# Substitutions in a nanobody designed against a Eubacteriales sigma factor

The target is a sigma factor from Eubacteriales, or possibly one domain of it.

Target sequence: MNREEEIRLVRKAVRGNPDAYGQLIRQYQEYLYRMAFLQMKNEQDALDLVGSVILKGYQNIKDLKNPEWFKTWICLHRRVPDPLCQNRVRRTVLRRVPHRRHRESLS

Starting nanobody (VHH), numbered sequentially along the chain: QVQLVESGGGLVQPGGRLRLSCAASGFTSRILIMQWYRQSPGTERELVAAILASGRGTDYGDSVKGRFTISRDNAKTTVYLEMNSLKPEDTATYYCSAWALNDQYWGRGTQVTVSS

Backbone model:
């Protein structure tokens, strides 16, 4: 998928289109899993983390201001962990920016 | 072949209840999340409920929280949506969806109509 096509899909997903969101995630889900496994060192915990990232990304993509930032935005190291995170130590690694409370936290 | 088959939809009176089922089969990759979405004519599909494939986490849309419960059968890849205290605004086509490591999949949908 080229950059222009990705930006088009991001704009559709920002407006709530679940099929566009699905096409975007298809590009990244294997990468997200590898990063989650390196972090969690447990297959089921990594699957749960990726699942949580995908779900929260769908719910929050409406707040993404610049479509070009999608990859960084969905990356595990830039997502605030949701309540589905398994333990506090791993939540600390995932916490970067509390973007829910500030409009400029869309990176 | 991957299949998601919904069942349990129908016509019900306000305040009634229904149980939807979604049977998943043919998956060759690990499933991450199973979800219920719904769509009324002229609107976008909206998330109703989600459950991690492990069963260790759930989430709900604000309009259904406290009334709907998502669960799964640990022995089978089947997901349920228990719908209680149904309202006319719950009328929609309900879709099952699954995220696997390789792709997202959708069922064909089942109609729920809440009307007196």
């Amino acid at each position: 998928m080229n950059r222009e096509e990705e930006i088009r899909l991001v704009r559709k997903a920002v407006r709530g289109n679940p099929d566009a969101y699905g096409q975007l995630i298809r590009q990244y889900q294997e990468y997200l899993y590898r990063m989650a496994f390196l972090q969690m060192k447990n297959e089921q915990d990594a699957l749960d983390l990726v699942g949580s990232v995908i779900l929260k990304g769908y719910q929050n993509i409406k707040d993404l201001k610049n479509p070009e930032w999608f990859k960084t935005w969905i990356c595990l190291h830039r997502r605030v962990p949701d309540p589905l995170c398994q333990n506090r130590v791993r939540r600390t690694v995932l916490r970067r920016v509390p973007h829910r409370r500030h409009r400029e936290s869309l990176s | 072949q991957v299949q998601l088959v919904e069942s349990g939809g129908g016509l019900v009176q306000p305040g009634g209840r229904l149980r939807l089922s979604c049977a998943a089969s043919g998956f060759t990759s690990r499933i991450l999340i199973m979800q219920w979405y719904r769509q009324s004519p002229g609107t976008e599909r909206e998330l109703v409920a989600a459950i991690l494939a492990s069963g260790r986490g759930t989430d709900y849309g604000d309009s259904v929280k406290g009334r709907f419960t998502i669960s799964r059968d640990n022995a089978k890849t089947t997901v349920y949506l228990e719908m209680n205290s149904l309202k006319p605004e719950d009328t929609a086509t309900y879709y099952c969806s699954a995220w696997a490591l390789n792709d997202q999949y959708w069922g064909r949908g089942t109609q729920v109509t809440v009307s007196s």

All structures and binding effects described here are inferred by computation rather than measured.

## Step 1: Leu32Tyr + Gln104Tyr

The starting design is the first template. Its Leu32, in CDR1, rests against target Leu47, while Gln104, in CDR3, only grazes target Pro18 and Gly22. In terms of predicted binding, the pair makes the nanobody superior to the template, and the variant takes over that role.

Tyr32 hydrogen-bonds to target Gln29 and spreads across Leu47, Val50, Gly51 and Ile54. Tyr104 lies on target Gly22 and Gln23 and hydrogen-bonds to both the side chain and backbone of Asp19. Each tyrosine appears to combine wider coverage of a helix surface with a polar anchor, although their contributions cannot be separated.

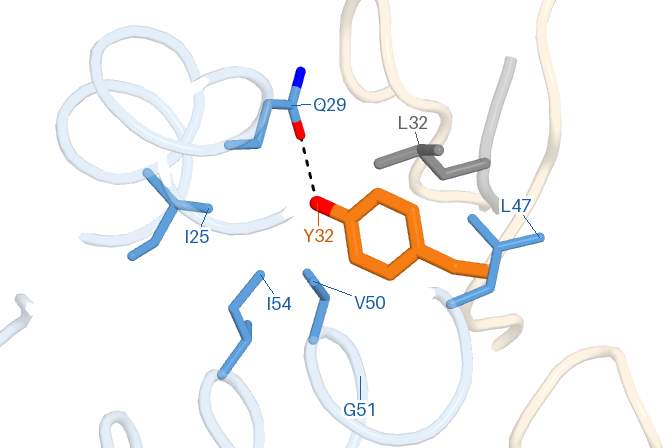
Leu32Tyr, with the old side chain in gray, the new one in orange, and target residues including Gln29, Leu47 and Ile54 in blue. Only one of the repeated predictions is pictured each time, with dashes for its possible hydrogen bonds; some don't hold up in repeat predictions, and the text doesn't count them.

## Step 2: Arg30Tyr + Arg56Tyr

Binder Arg30, in CDR1, forms a salt bridge with target Glu43 and touches Leu47. Binder Arg56, in CDR2, pairs with target Asp45 and Asp48. The computed effect on binding, judged against the template, is a large reduction, and neither substitution is kept.

Tyr30 still touches target Leu47 and hydrogen-bonds to Gln44, while Tyr56 finds no stable partner. Removing two positive charges beside this acidic patch may be responsible, but the arginines need not matter equally.

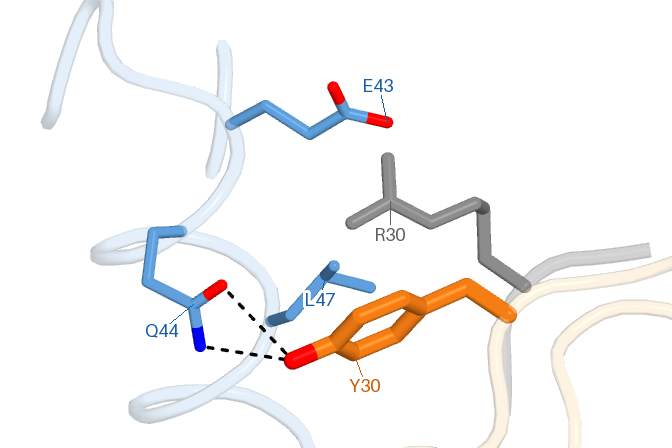
Arg30Tyr beside target Glu43, Gln44 and Leu47.

## Step 3: Ala50Ile + Thr58Arg

In the binder's CDR2, Ala50 sits against target Leu55, and Thr58 hardly reaches target Leu106. This variant is predicted to bind much more loosely than the template and is set aside.

Ile50 still meets target Leu55, and Arg58 makes no lasting contact. Binder Ile33 loses target Leu55, and binder Leu52 loses target Asp48, so the bulkier isoleucine may be crowding its neighbours off the helix.

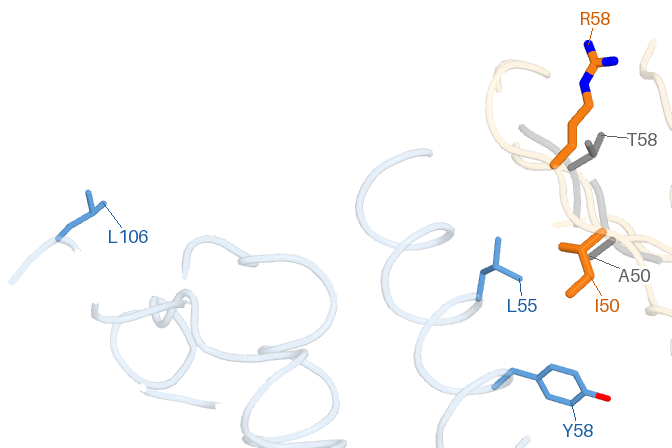
Ala50Ile + Thr58Arg with target Leu55, Tyr58 and Leu106.

## Step 4: Trp99Tyr

Binder Trp99, in CDR3, covers target Tyr21, Gly22, Ile25 and Ile54. With tyrosine here, the design is expected to be a better binder than the template, and it is carried forward.

Tyr99 keeps target Gly22, Ile25 and Ile54. Nearby, binder Tyr32 exchanges target Gly51 for Tyr33, while binder Ile33 and Leu101 lose target Ile54 and Leu47, respectively. The smaller ring may settle more comfortably between the helices, but the contacts alone do not explain the gain.

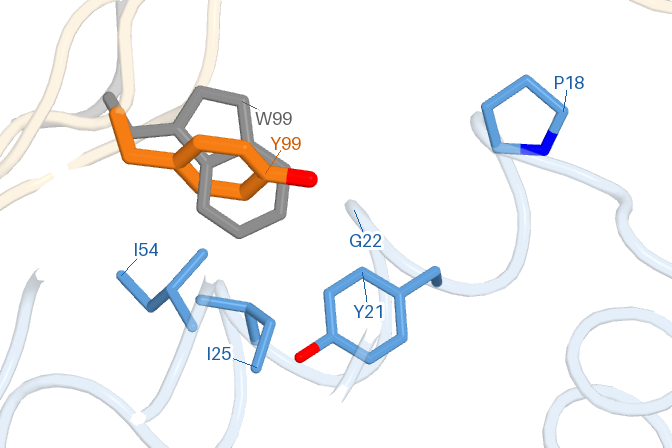
Trp99Tyr among target Tyr21, Gly22, Ile25 and Ile54.

## Step 5: Tyr99Trp + Tyr104Glu

Binder Tyr99 touches target Gly22, Ile25 and Ile54. Binder Tyr104 lies along target Gly22, Gln23 and Arg26 and bonds to the Asp19 backbone. In modelled binding, the substitutions make the nanobody far inferior to the template, which is retained.

Trp99 contacts target Gly22, Ile25, Arg26 and Gln29. Glu104 gains a salt bridge with target Arg26 but gives up the tyrosine's packing and hydrogen bond, and binder Trp106 leaves target Pro18. The new charge pair apparently cannot offset these losses together with the reversal of step 4.

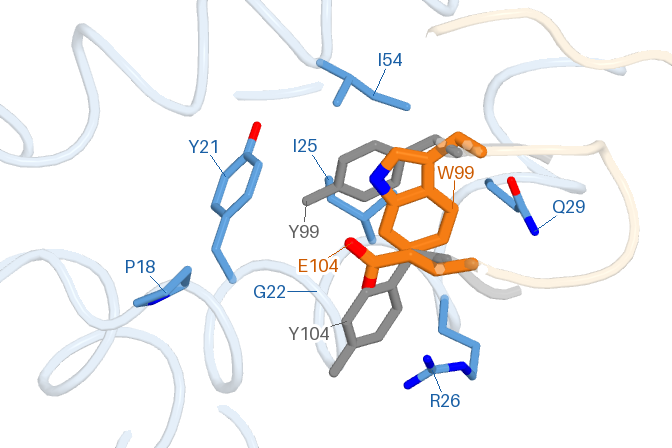
Tyr99Trp + Tyr104Glu near target Gly22, Ile25, Arg26 and Gln29.

## Step 6: Tyr32Gln

Binder Tyr32 is surrounded by target Gln29, Tyr33, Leu47, Val50 and Ile54. The predicted effect of glutamine on binding is a large reduction, so the template stands.

The variant cannot be placed reliably on the target, leaving its contacts unknown. Glutamine can form hydrogen bonds but plausibly lacks the broad nonpolar face that suits this patch.

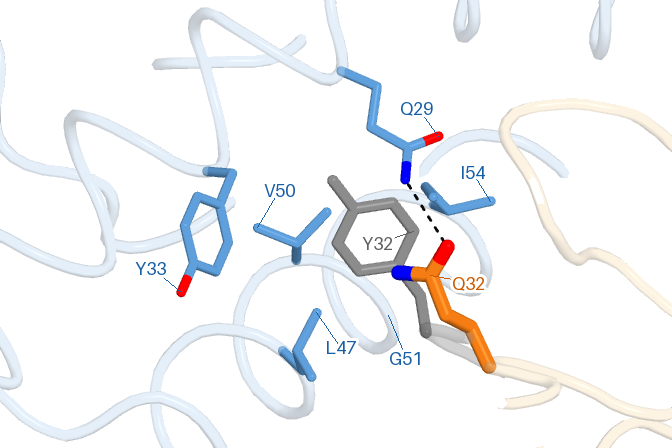
Tyr32Gln with target Gln29, Tyr33, Leu47 and Ile54.

## Step 7: Ser54Thr

Binder Ser54, in CDR2, touches target Gln44 and hydrogen-bonds to Asp48. The prediction flags threonine as probably giving looser binding than the template, and serine stays.

Thr54 preserves both interactions and also presses against target Asp48. No lost contact accounts for the result, though the extra methyl group may fit poorly beside the carboxylate.

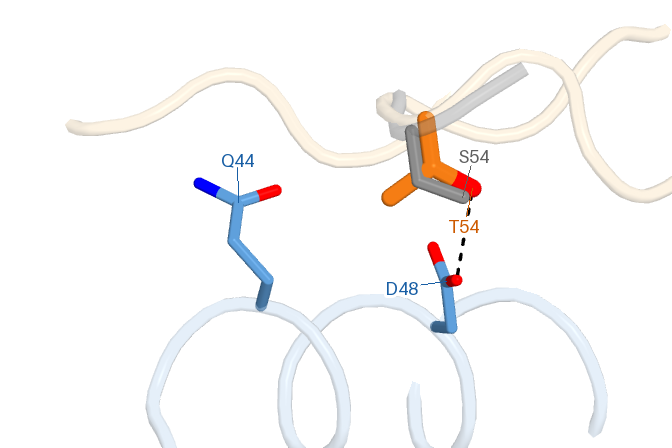
Ser54Thr beside target Gln44 and Asp48.

## Step 8: Tyr99Phe + Asn102Ala

In the binder's CDR3, Tyr99 rests on target Gly22, Ile25 and Ile54, while Asn102 brushes target Arg26 and Gln29. The double variant is expected to be a much poorer binder than the template and is dropped.

Phe99 touches the same three residues, and Ala102 remains marginal, so the contacts offer little explanation. Either the tyrosine hydroxyl or the asparagine could be supporting the loop's shape.

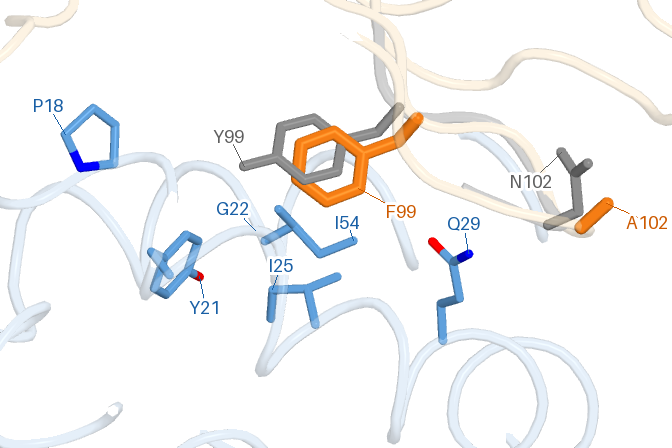
Tyr99Phe + Asn102Ala near target Gly22, Ile25, Gln29 and Ile54.

## Step 9: Leu101Tyr + Asn102Ala

Binder Leu101, in CDR3, leans on target Tyr33 and bonds through its backbone to Gln29. Binder Asn102 skims target Arg26 and Gln29. For binding the target, the pair is predicted to make the nanobody superior to the template, and both substitutions are adopted.

Tyr101 keeps the backbone bond, trades target Tyr33 for packing against Gln29 and Glu30, and hydrogen-bonds to Glu30. Ala102 stays peripheral. The tyrosine's new contacts are a plausible, though not isolated, source of the gain. The tolerance of Ala102 here also casts suspicion on Phe99 in step 8.

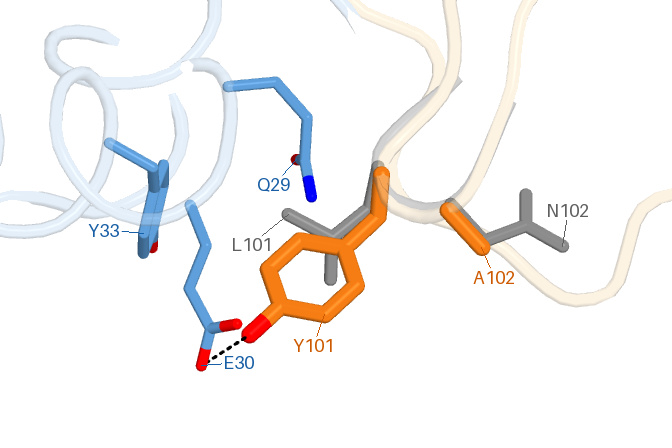
Leu101Tyr + Asn102Ala with target Gln29, Glu30 and Tyr33.

## Step 10: Ile31Arg

Binder Ile31, in CDR1, has no persistent contact with the target. Judged against the template, the computed effect of arginine is a large reduction in binding, and isoleucine is kept.

No dependable bound arrangement emerges. Ile31 may support the loop that presents binder Arg30 and Tyr32, a role that a long, charged side chain could disrupt.

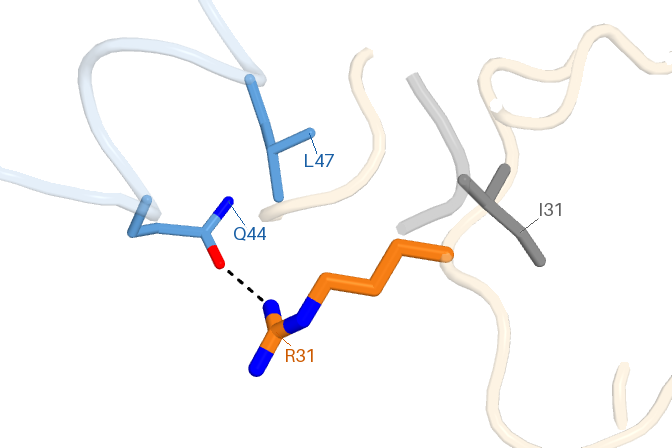
Ile31Arg with target Gln44 and Leu47.

## Step 11: Arg56Leu + Tyr99Phe

Binder Arg56 bridges target Asp45 and Asp48, and binder Tyr99 contacts target Tyr21, Gly22, Ile25 and Ile54. Modelled binding is much looser than for the template, which remains in place.

Leu56 loses the salt bridges, although the backbones of binder Ala53 and Ser54 now bond to target Asp48. Phe99 retains the ring's packing partners. The resemblance to step 8 suggests that the missing hydroxyl matters, but leucine may also contribute.

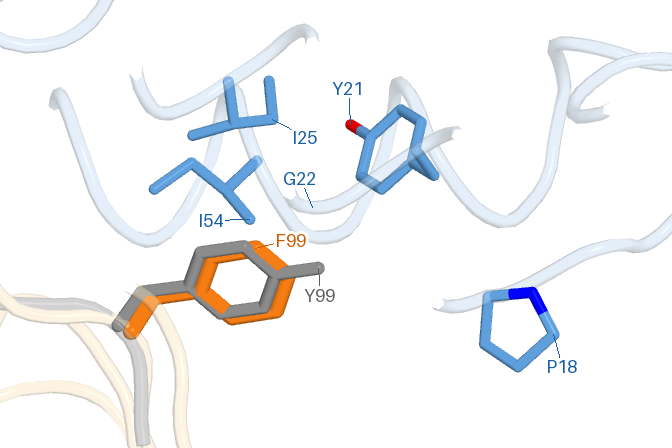
Tyr99Phe among target Tyr21, Gly22, Ile25 and Ile54.

## Step 12: Ile33Val + Asp103Gly

Binder Ile33, in CDR1, covers target Gly51 and Leu55, and binder Asp103, in CDR3, forms a salt bridge with target Arg26. The variant is predicted to be a poorer binder than the template and is not kept.

Val33 reaches only target Leu55, and Gly103 loses the salt bridge. Binder Arg30 switches from target Glu43 to Glu30, and binder Tyr37 leaves target Tyr58. Both shortened side chains give up interactions, so either could account for the decline.

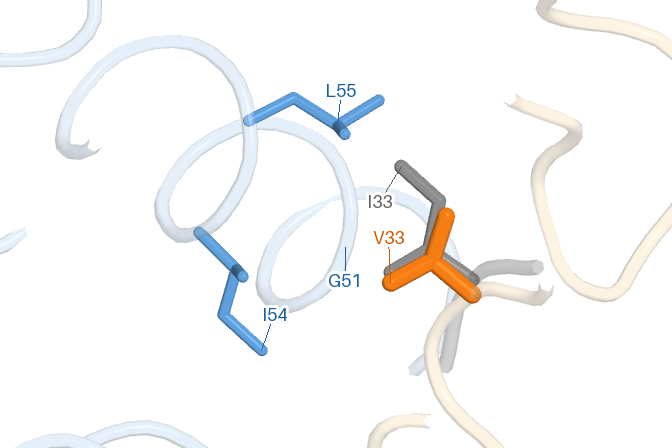
Ile33Val facing target Gly51, Ile54 and Leu55.

## Step 13: Tyr32Asn

Binder Tyr32 hydrogen-bonds to target Gln29 and nestles against Tyr33, Leu47, Val50 and Ile54. In computed binding, asparagine makes the nanobody far inferior to the template, so tyrosine remains.

Asn32 preserves the bond to target Gln29 but none of the ring's packing. This single substitution suggests that the hydrogen bond is insufficient without coverage of the hydrophobic surface.

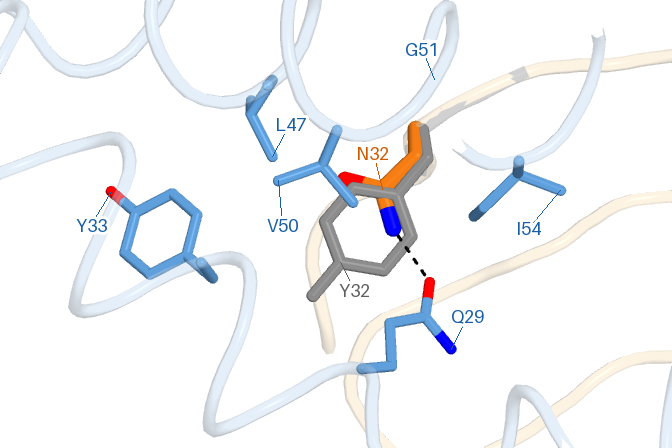
Tyr32Asn with target Gln29, Tyr33, Leu47, Val50 and Ile54.

## Step 14: Arg56Ser

Binder Arg56 pairs its charge with target Asp45 and Asp48. The predicted effect of serine on binding is roughly neutral, and the template is unchanged.

Ser56 only grazes target Asp48, which gains a hydrogen bond from the backbone of binder Ser54. The salt bridges thus appear dispensable, perhaps because this bond compensates. Their loss alone is unlikely to explain steps 2 and 11.

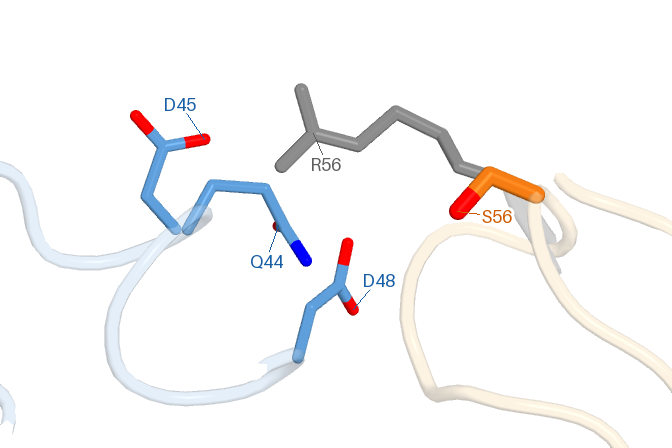
Arg56Ser near target Gln44, Asp45 and Asp48.

## Step 15: Ser54Asp + Asp59Gly

Binder Ser54 bonds to target Asp48, while binder Asp59, also in CDR2, touches target Leu55 and bonds to Gln59. The pair is flagged as giving much looser predicted binding than the template and is discarded.

Asp54 places a negative charge next to target Asp48, and binder Arg56 loses both salt bridges. Gly59 retains only slight contact with target Leu55. Charge repulsion is a likely cause, possibly compounded by the lost bond to target Gln59.

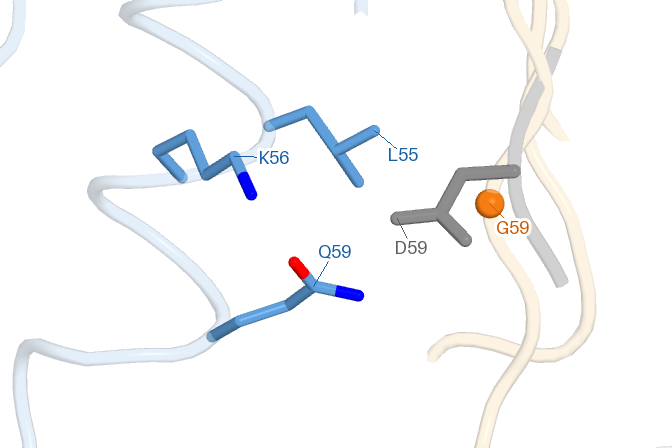
Asp59Gly beside target Leu55, Lys56 and Gln59.

## Step 16: Tyr99Pro + Tyr104Asp

Binder Tyr99 and Tyr104 together cover the target helix from Asp19 to Arg26, with Tyr99 also reaching target Ile54. The variant is expected to be a much poorer binder, and the template is retained.

Pro99 touches only target Ile54, Asp104 has no stable partner, and binder Tyr101 loses target Glu30. Removing both rings probably leaves this helix poorly held. Proline may also distort CDR3, and aspartate may be repelled by target Asp19.

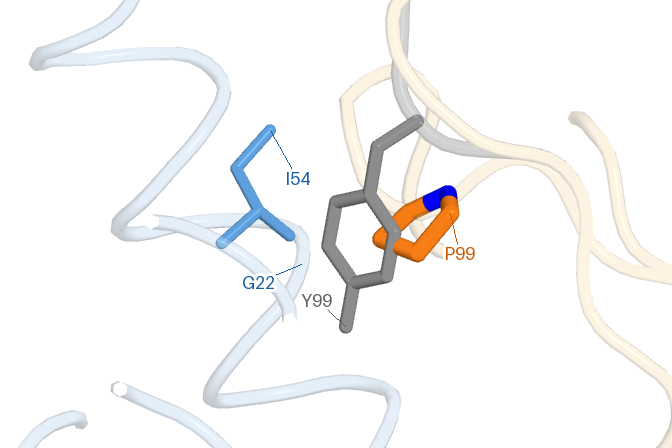
Tyr99Pro with target Gly22 and Ile54, the old binder superimposed on the new pose.

## Step 17: Tyr32Phe + Ser54Pro

Besides their packing, binder Tyr32 and Ser54 hydrogen-bond to target Gln29 and Asp48, respectively. In predicted binding, the substitutions leave the nanobody far inferior to the template, and neither is adopted.

The modelled complex is too uncertain for contacts to be assigned. Both changes remove a hydroxyl, and proline constrains the CDR2 backbone, so either could be responsible.

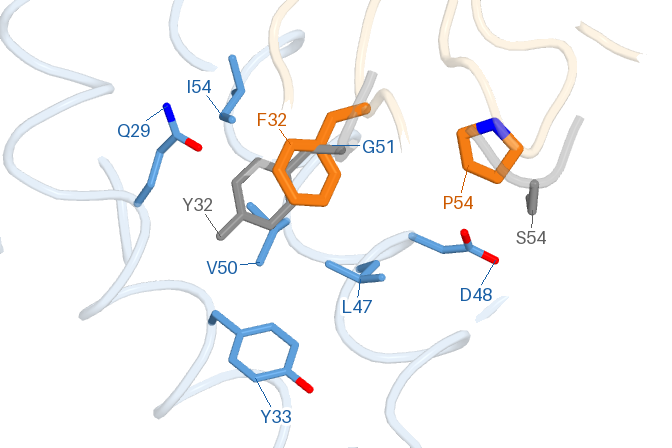
Tyr32Phe + Ser54Pro with target Gln29, Tyr33, Leu47 and Asp48.

## Step 18: Tyr32Trp + Tyr99Phe

Binder Tyr32 spans target Gln29, Tyr33, Leu47, Val50 and Ile54, while binder Tyr99 meets target Tyr21, Gly22, Ile25 and Ile54. The computed effect on binding is a large reduction, and the template stands.

Trp32 keeps the bond to target Gln29 and most of the packing, while Phe99 loses target Tyr21. Binder Tyr101 and Tyr104 lose their hydrogen bonds to target Glu30 and Asp19. The larger ring, the missing hydroxyl or both may displace CDR3.

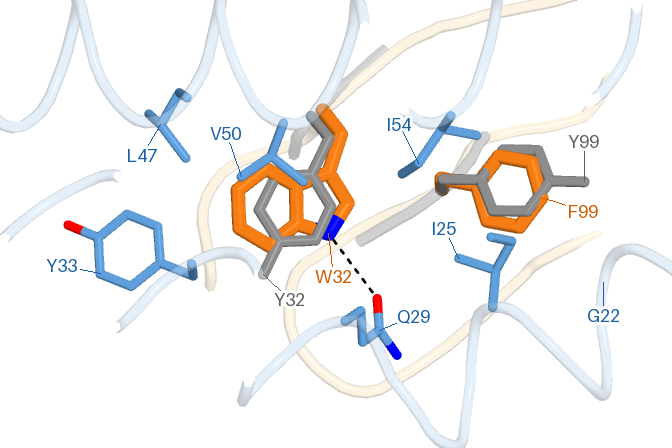
Tyr32Trp + Tyr99Phe among target Ile25, Gln29, Tyr33, Leu47 and Ile54.

## Leu32Tyr + Trp99Tyr + Leu101Tyr + Asn102Ala + Gln104Tyr

The best design is the template from step 9, which also carries the substitutions of steps 1 and 4. It is predicted to bind far better than the starting nanobody, and its interface is modelled with confidence.

Final sequence: QVQLVESGGGLVQPGGRLRLSCAASGFTSRIYIMQWYRQSPGTERELVAAILASGRGTDYGDSVKGRFTISRDNAKTTVYLEMNSLKPEDTATYYCSAYAYADYYWGRGTQVTVSS

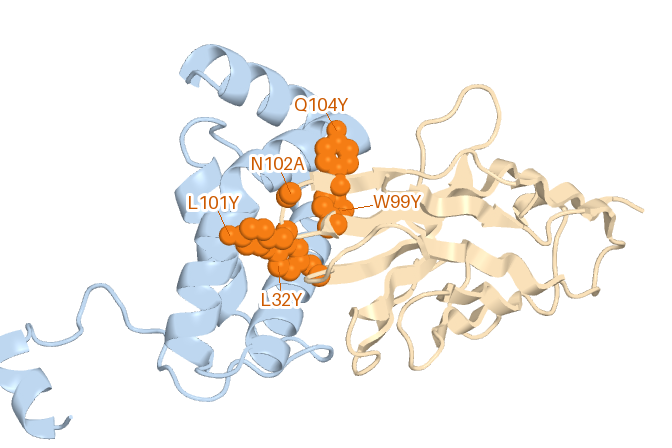
The final complex, with the target in pale blue, the binder in pale orange and the side chains that differ from the start as orange spheres.

The predictions favor tyrosines that cover the target's helices and reach nearby polar groups. Binder Tyr32 occupies the hydrophobic patch of target Leu47, Val50 and Ile54 while bonding to Gln29. Binder Tyr99 sits over target Gly22 and Ile25, where it is preferred to tryptophan. Binder Tyr101 and Tyr104, each introduced alongside another substitution, bond to target Glu30 and Asp19.

Around this core, the favored design keeps a small hydrogen-bond donor at binder position 54, a small side chain at 50, and isoleucines at 31 and 33. Binder Arg30 and Asp103 complement target Glu43 and Arg26, although neither is tested alone, whereas binder position 56 accepts serine as well as arginine.

The predictions argue against smaller polar residues at binder position 32, arginine at 31 and threonine at 54. On the less direct evidence of paired substitutions, they also disfavor phenylalanine at 99, other aromatic rings at 32, acidic residues at 54 or 104, and proline at 54 or 99.